Residue by residue at a nanobody interface with 6-carboxy-5,6,7,8-tetrahydropterin synthase

The target was 6-carboxy-5,6,7,8-tetrahydropterin synthase from Myxococcia; the chain shown may be one domain of it. The binder was a nanobody of 115 residues. Both are numbered sequentially along the chains shown, so the nanobody numbers do not follow an antibody scheme.

Target sequence: MFEVSVQTTISASHRLRGHQGKCEKLHGHNWRIEATAGREELDGLGMVVDFSIFRQMLKEATASFDHTDLNGLPEFERVNPSSENLARIVYERLRPRLARGGVRLLRVTVWETEGSAAVYHEEE

Starting nanobody sequence: QVQLQESGGGLVQAGGSLRLSCAASGSILSRGILTWYRQAPGKQREWVATMYNEDWIDYASSVEGRFTLSRDNAKNTVYLQMNSLKPEDTAVYYCNLYLDDDQYWGQGTQVTVSS

A model of the two together, with the target as the first chain:
């Protein structure tokens, strides 16, 4: 299997309701969001998917979060805007669009810091 | 120096139609990925539709079946045909071109759909 990855960054604020610590206070992050796609056999151009297309699709899937307070968004009315939930929502947005192009989305990785990431993927 | 200009916005009654245009200097629209976004007052920016190439056009679920992207290469213009408009479609619509690792934005065109 061949894998390719693209990434984008969003800047947003959030708080984790009910955490009872510093994460419950509103604070900001520059999240790095990475999507990984795969194919068993490459296409006629020798690719999994064009990097420019894949990167733009990732930017589209994350655009509603950038420069916002995540806690004020409809997606986060009933769930905390954690890195785990960000990863899942981006995955759910990307997967069907990549599938229309015959490309399998493998996972979304959300880096909250250089040393801390959450990953979402479906079970095989 | 890439410049994008949106046009075709206006006031329309619910159920009506508008056609937005995004024009660029030079023949660059066929070389890049063209995307429409929209943003209503007090709301997050929302992706609407993208032409990755002539064979791969994608739409947000909220507009699929009602909006259609097309391109006129002779006029170096991409069109967004918006049919069956709803008040929820009220927003400033922006075109974006992704070309050679750069992003270019138009200034936006207002669409207002009255109930």
């Amino acid at each position: 299997m061949f894998e390719v990855s693209v990434q984008t960054t969003i800047s947003a604020s959030h708080r984790l309701r009910g955490h009872q610590g510093k994460c419950e206070k509103l604070h900001g992050h520059n999240w790095r969001i990475e999507a990984t796609a795969g194919r068993e056999e490459l296409d006629g151009l020798g690719m999994v998917v064009d990097f420019s297309i894949f990167r733009q699709m990732l930017k589209e899937a994350t655009a509603s979060f950038d420069h916002t307070d995540l806690n004020g968004l409809p997606e986060f009315e009933r769930v905390n805007p954690s890195s785990e939930n960000l990863a899942r929502i981006v995955y759910e947005r990307l997967r069907p669009r990549l599938a229309r192009g015959g490309v399998r989305l493998l996972r979304v990785t959300v880096w909250e810091t250089e040393g801390s990431a959450a990953v979402y993927h479906e079970e095989e | 120096q890439v410049q994008l200009q949106e046009s075709g916005g206006g006031l329309v009654q619910a159920g009506g139609s508008l056609r937005l245009s995004c024009a660029a200097s030079g023949s660059i629209l066929s070389r890049g990925i063209l995307t429409w976004y929209r943003q209503a007052p007090g709301k997050q920016r929302e992706w609407v539709a993208t032409m990755y190439n002539e064979d791969w056009i994608d739409y947000a679920s909220s507009v699929e079946g009602r909006f259609t992207l097309s391109r006129d290469n002779a006029k170096n213009t991409v069109y967004l045909q918006m049919n069956s408009l709803k008040p929820e479609d009220t927003a400033v619509y922006y075109c974006n071109l992704y070309l050679d690792d750069d992003q270019y934005w138009g200034q936006g065109t207002q669409v207002t759909v009255s109930s």

The nanobody sat mainly on two helical stretches of the target. One ran from Ser52 to Ser64 and offered a mixed surface: Ile53 and Met57 were greasy, Gln56 was polar, Lys59 was positive and Glu60 was negative. The other included Arg97, Arg100 and Gly101, and so was strongly positive. Loop residues Val49, Leu73, Pro74 and Glu75 lay at the edges. In the binder, CDR2 supplied Thr50, Tyr52, Trp56 and Asp58, CDR1 supplied Ile33 and Thr35, and CDR3 supplied Tyr98 and Gln103. Framework residues Tyr37, Gln44, Trp47 and Glu64 added further contacts.

The structures were predicted, and the binding outcomes were scored from those predictions; nothing here was measured. Each variant below was compared with the template, meaning the best design up to that point, which at first was the starting nanobody.

Variant 1. The mutation was D58Y, in CDR2. In the template, the binder's Asp58 packed against the target's Arg97 and formed salt bridges with Arg97 and Arg100. Binding verdict, D58Y in the binder: much worsened, according to the prediction. The template was kept. The variant had no reliably predicted placement on the target, so no new contacts could be read. A likely reason is that tyrosine carries no negative charge to pair with the two arginines.

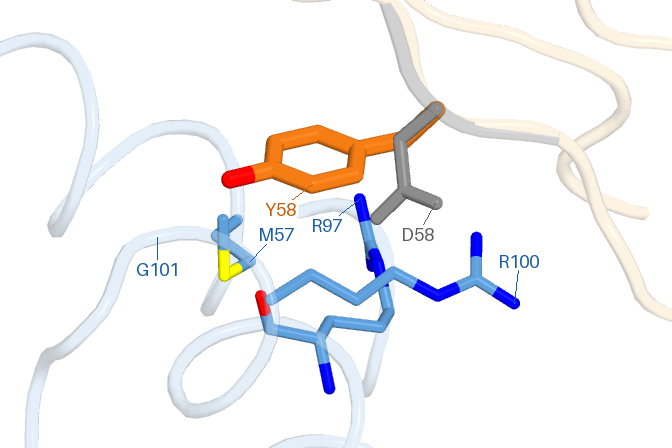
D58Y, with the old side chain in gray, the new one in orange and target residues Met57, Arg97, Arg100 and Gly101 in blue; the variant is laid onto the earlier design's pose. Dashes in these pictures mark polar contacts in a single prediction; only those that persist from model to model count as bonds in the text.

Variant 2. The mutation was Y52L, also in CDR2. The binder's Tyr52 packed on the target's Ile53, Gln56 and Met57, and hydrogen-bonded to Glu60 and Arg97. When Y52L was modeled, the predicted complex with the target was strongly destabilized, and the template stayed as it was. The position of the variant on the target was too uncertain to list contacts. Leucine has neither a hydroxyl nor an aromatic ring, but this variant alone could not show whether either loss mattered.

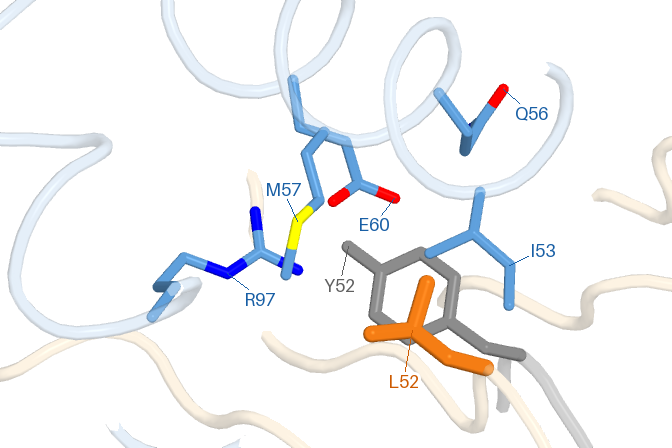
Y52L, shown with target residues Ile53, Gln56, Met57, Glu60 and Arg97.

Variant 3. The mutation was Y52D, at the same position in the unchanged template, so the same packing and hydrogen bonds were at stake. The Y52D variant binds the target much worse, probably, as far as the modelling can tell. The template was retained. Once more the predicted complex was not dependable enough to read contacts from. Aspartate is small and charged, which probably suits neither the greasy Ile53 and Met57 nor the negative Glu60.

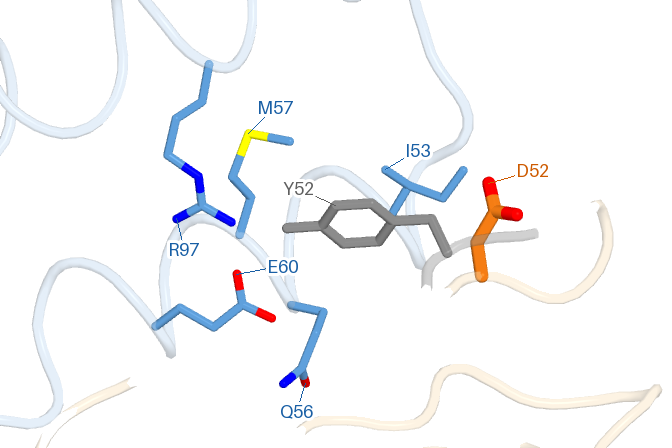
Y52D, shown with target residues Ile53, Gln56, Met57, Glu60 and Arg97; the variant is laid onto the earlier design's pose.

Variant 4. The mutation was N96D, in CDR3. The binder's Asn96 made only slight contact with the target's Gln56. Following N96D, predicted binding to the target was enhanced, and the mutation was carried forward into a new template. Asp96 itself made no lasting contact with the target. Elsewhere, the binder's Gln103 gained a hydrogen bond to the target's Lys59, which may have contributed, but the contacts do not fully explain the gain.

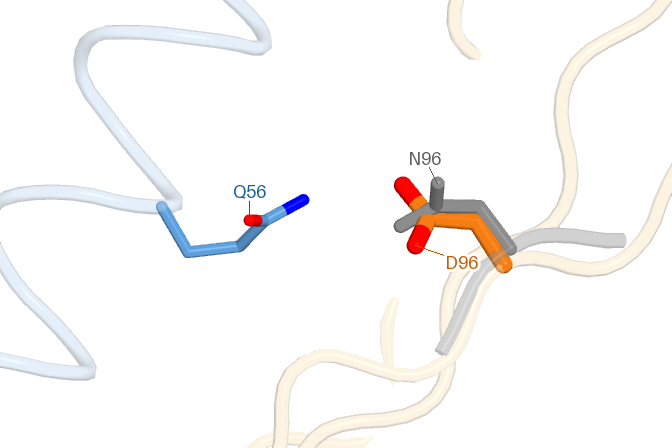
N96D, shown with target residue Gln56.

Variant 5. The mutation was I33Y, in CDR1, made in the template that now carried Asp96. The binder's Ile33 packed on the target's Ser52, Ile53 and Gln56. Effect on affinity, I33Y: strongly detrimental, by prediction. The template did not change. No trustworthy arrangement of the two proteins emerged, so the new contacts are unknown. Tyrosine is considerably larger than isoleucine, and perhaps could not be accommodated where the smaller side chain had packed.

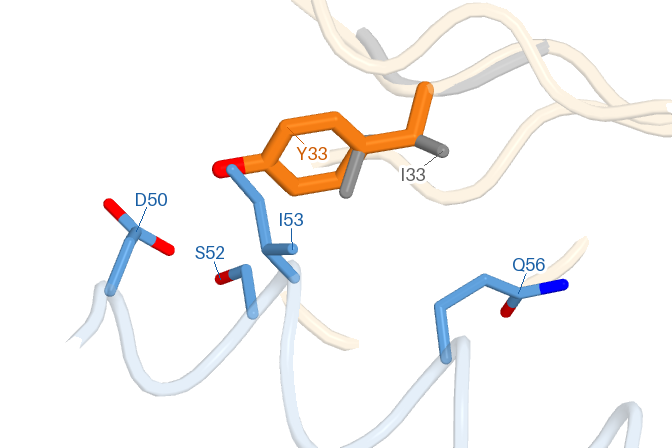
I33Y, shown with target residues Asp50, Ser52, Ile53 and Gln56; the variant is laid onto the earlier design's pose.

Variant 6. The mutation was T35R, also in CDR1. The binder's Thr35 hydrogen-bonded to the target's Gln56 and Glu60 and packed on Glu60. Our calculations indicated that T35R strongly disfavored complex formation with the target, so the template was left alone. The model gave no clear view of how the variant would sit. Arginine's positive charge should in principle suit Glu60, so its much greater size is the likelier problem.

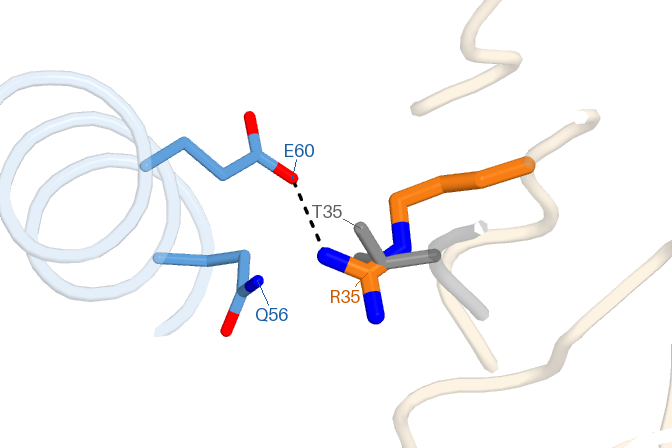
T35R, shown with target residues Gln56 and Glu60.

Variant 7. The mutation was Y52F, in CDR2. The binder's Tyr52 still packed on the target's Ile53, Gln56 and Met57 and hydrogen-bonded to Glu60 and Arg97. Binding verdict, Y52F in the binder: improved, in the model's estimate. The template now carried Phe52 as well as Asp96. Phe52 kept all three packing contacts and lost both hydrogen bonds. This suggests that the greasy packing counted for more here than the hydroxyl did.

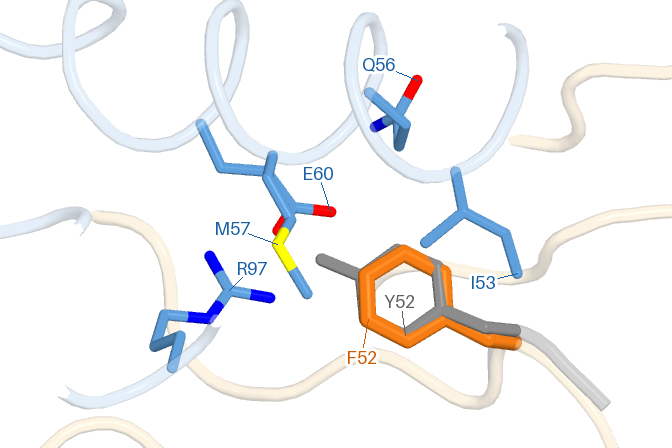
Y52F, shown with target residues Ile53, Gln56, Met57, Glu60 and Arg97.

Variant 8. The mutation was D58N, in CDR2. The binder's Asp58 packed on the target's Arg97 and held its salt bridges with Arg97 and Arg100. When D58N was modeled, the predicted complex with the target was strongly destabilized. The template was unchanged. The placement of the variant could not be trusted, so its contacts were not assigned. Asparagine is close to aspartate in size but neutral, which points to the lost negative charge as the likely cause.

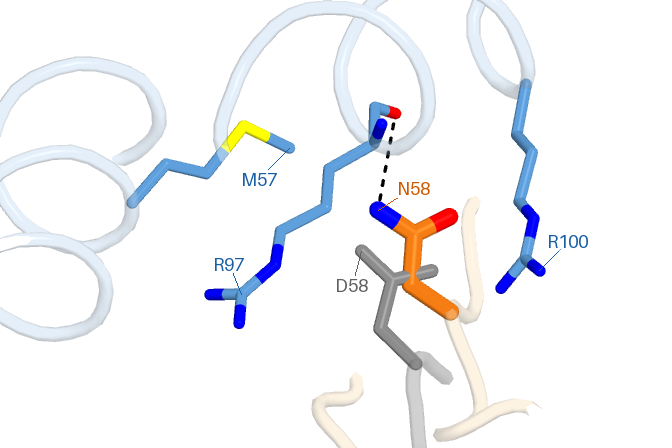
D58N, shown with target residues Met57, Arg97 and Arg100.

Variant 9. The mutation was Q103L, in CDR3. The binder's Gln103 hydrogen-bonded to the target's Gln56 and Lys59. The Q103L variant binds the target worse, probably, if the prediction holds. The template kept its glutamine. Leu103 made no stable contact with the target. Leucine's side chain cannot form hydrogen bonds, so the loss of both polar contacts offers a plausible reason.

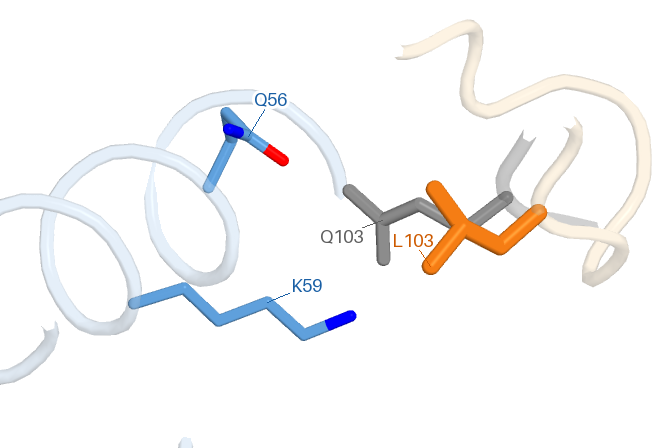
Q103L, shown with target residues Gln56 and Lys59.

Variant 10. The mutation was W56A, in CDR2. In this template, the binder's Trp56 packed on the target's Ile53, Met57 and Gly101. Following W56A, predicted binding to the target was greatly reduced, and the template stood. No dependable complex was predicted from which to read contacts. Alanine is tiny beside tryptophan, so most of the greasy surface that covered Ile53 and Met57 was probably missing.

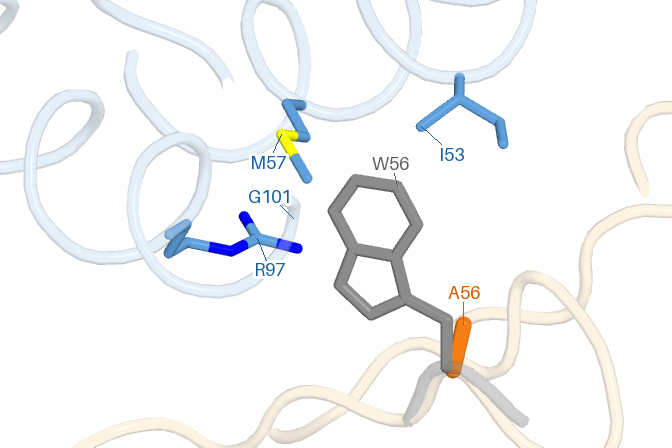
W56A, shown with target residues Ile53, Met57, Arg97 and Gly101; the variant is laid onto the earlier design's pose.

Variant 11. The mutation was I33M, in CDR1. The binder's Ile33 packed on the target's Ser52, Ile53 and Gln56. Effect on affinity, I33M: strongly detrimental, the model predicted. The template retained isoleucine. The variant's position on the target remained unresolved. Methionine is also greasy but longer and unbranched, so this spot may be sensitive to the shape of the side chain as well as its polarity.

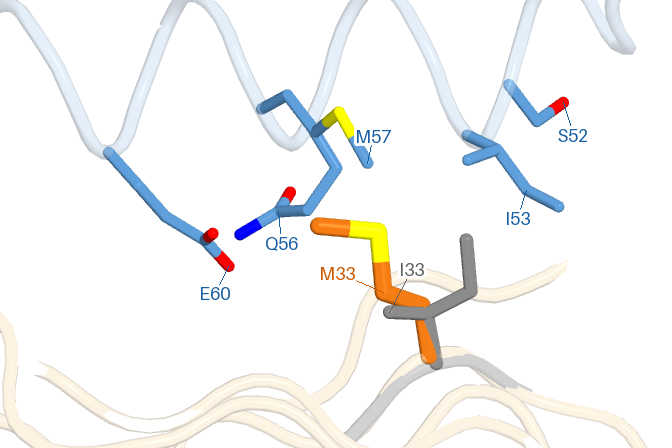
I33M, shown with target residues Ser52, Ile53, Gln56, Met57 and Glu60; the variant is laid onto the earlier design's pose.

Variant 12. The mutation was W56F, in CDR2. The binder's Trp56 had the same packing partners as before: the target's Ile53, Met57 and Gly101. Our calculations indicated that W56F disfavored complex formation with the target, and the template was not altered. Phe56 kept its packing on Ile53 and Met57 but lost Gly101. Nearby, the binder's Asp58 no longer packed on Arg97, and Gln103 lost its hydrogen bond to Gln56. Phenylalanine is aromatic but smaller, and probably covered less of the site.

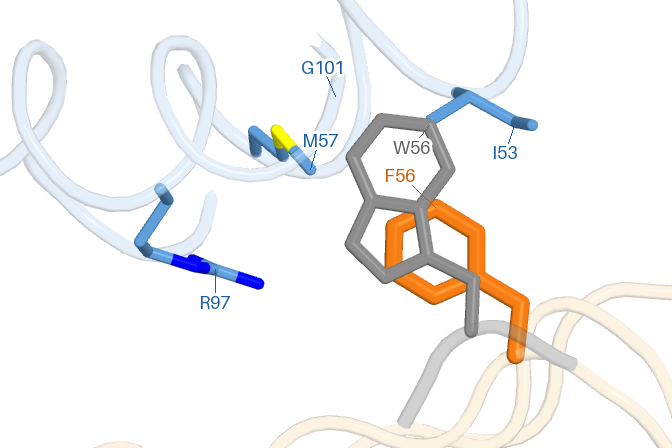
W56F, shown with target residues Ile53, Met57, Arg97 and Gly101.

Variant 13. The mutation was Q103V, in CDR3. The binder's Gln103 hydrogen-bonded to the target's Gln56 and Lys59. Binding verdict, Q103V in the binder: worsened, as computed. The template went on with Gln103. Val103 had only a marginal contact with Lys59. Like leucine, valine has no polar group in its side chain to replace the hydrogen bonds, which probably explains the loss.

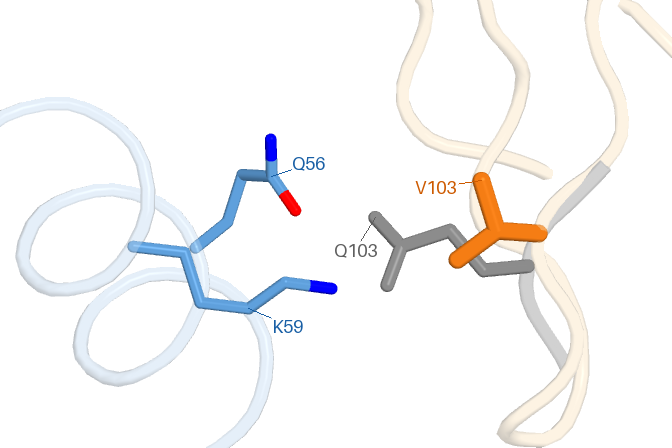
Q103V, shown with target residues Gln56 and Lys59.

Variant 14. The mutation was F52L, in CDR2. The binder's Phe52 packed on the target's Ile53, Gln56 and Met57. When F52L was modeled, the predicted stability of the complex with the target was about the same. The template kept Phe52. Leu52 still packed on Ile53 and Met57 but not on Gln56, so a greasy side chain of this size may be enough. Yet leucine had fared far worse here in the starting design, where residue 96 was still asparagine, and the contacts do not explain that difference.

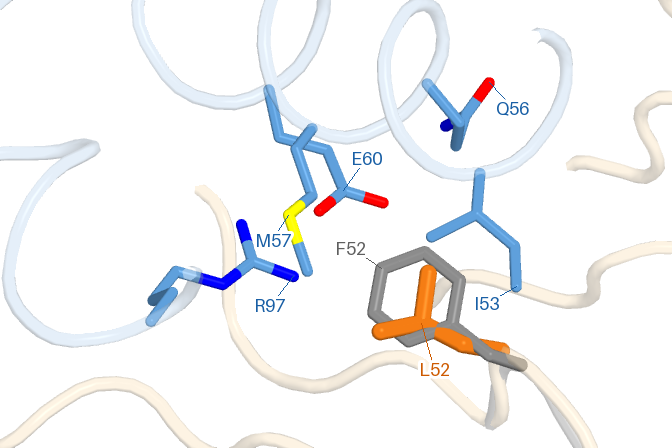
F52L, shown with target residues Ile53, Gln56, Met57, Glu60 and Arg97.

Variant 15. The mutation was F52V, at the same position. The binder's Phe52 packed on the target's Ile53, Gln56 and Met57. The F52V variant binds the target much worse, probably, on the model's evidence. The template was again unchanged. No convincing placement was predicted, so contacts cannot be compared. Valine is greasy but shorter than phenylalanine or leucine, and possibly reached too little of the target's surface.

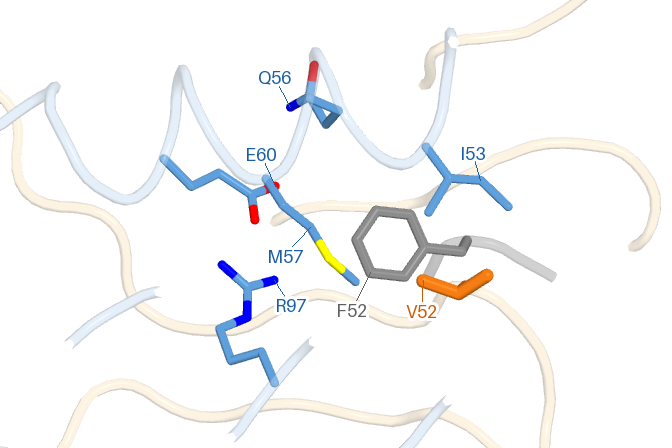
F52V, shown with target residues Ile53, Gln56, Met57, Glu60 and Arg97.

Variant 16. The mutation was D96T, in CDR3. The binder's Asp96 made at most a slight contact with the target's Gln56. Following D96T, predicted binding to the target was enhanced, and Thr96 replaced Asp96 in the template. Thr96 had no persistent contact with the target, and the binder's Gln103 lost its hydrogen bond to Gln56. The contacts therefore do not explain the gain, though it does suggest that a negative charge was not required at position 96.

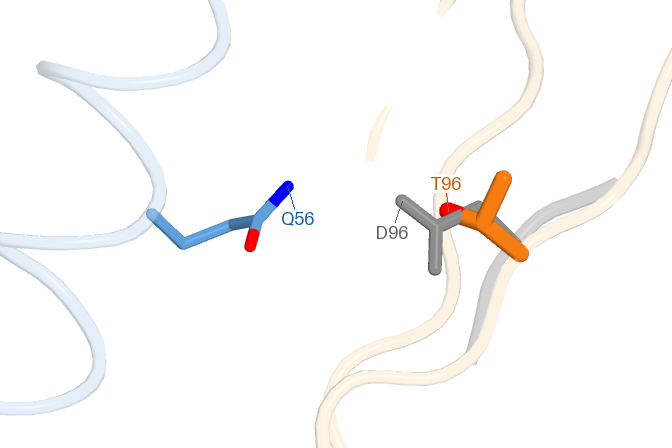
D96T, shown with target residue Gln56.

Variant 17. The mutation was T50H, in CDR2. The binder's Thr50 hydrogen-bonded to the target's Glu60 and packed on it. Effect on affinity, T50H: strongly detrimental, as modelled. The template kept Thr50. His50 preserved both contacts with Glu60, and the binder's Trp56 gained packing on Val49, Leu98 and Arg100. However, Ile33 lost its packing on Gln56, and Thr35 lost its hydrogen bonds to Gln56 and Glu60. The bulkier histidine may have disturbed these neighbors.

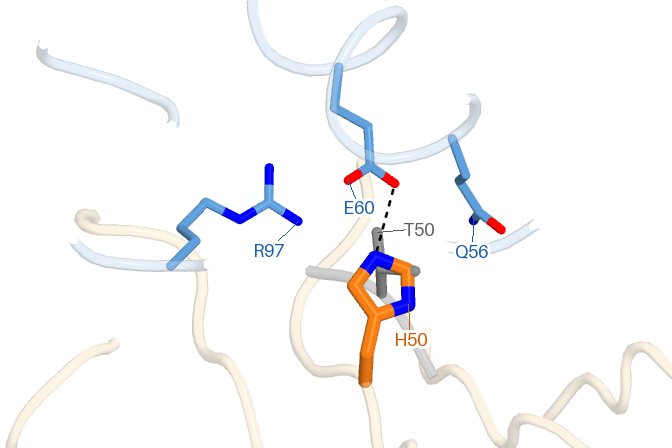
T50H, shown with target residues Gln56, Glu60 and Arg97.

The best design overall was the template left after this last comparison. It differed from the starting nanobody by Y52F + N96T and was predicted to bind far better than it, with a confidently predicted interface.

Final nanobody sequence: QVQLQESGGGLVQAGGSLRLSCAASGSILSRGILTWYRQAPGKQREWVATMFNEDWIDYASSVEGRFTLSRDNAKNTVYLQMNSLKPEDTAVYYCTLYLDDDQYWGQGTQVTVSS

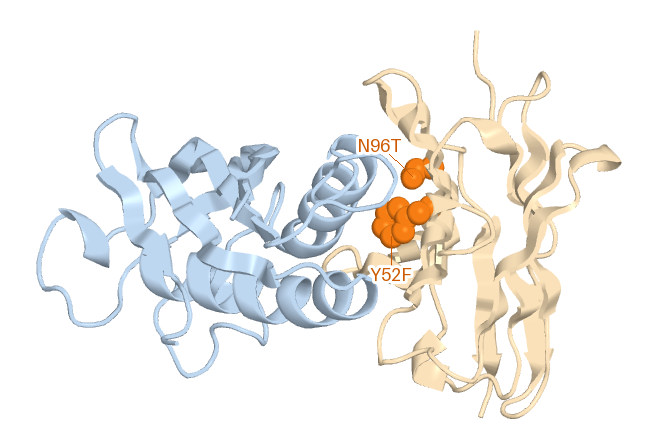
The whole final complex, with the target in pale blue, the binder in pale orange and the side chains that differ from the start as orange spheres.

What this target wants from a binder, as far as the predictions go, is a greasy center with well-placed charge and polarity around it. At position 52, they favor a greasy side chain large enough to cover Ile53 and Met57. Phenylalanine served best, leucine's result depended on the template, and valine and aspartate are best avoided. At position 56, they favor tryptophan over the smaller phenylalanine and, above all, over alanine. At position 33, isoleucine was preferred to both tyrosine and methionine, so even a greasy replacement deserves caution.

Around that center, the predictions favor a negative charge at position 58, facing Arg97 and Arg100; neither neutral replacement was tolerated. Near Glu60, they favor the small, polar threonines at positions 35 and 50, and disfavor the bulkier arginine and histidine tried there. At position 103, they favor glutamine, which can hydrogen-bond to Lys59, over greasy leucine or valine. Position 96 improved twice without lasting contact of its own, so threonine is a sensible choice there, but the reason remains open.

Tyr37, Gln44, Trp47 and Tyr98 also touched the target in the final model. They were never varied, so their importance is untested even by prediction.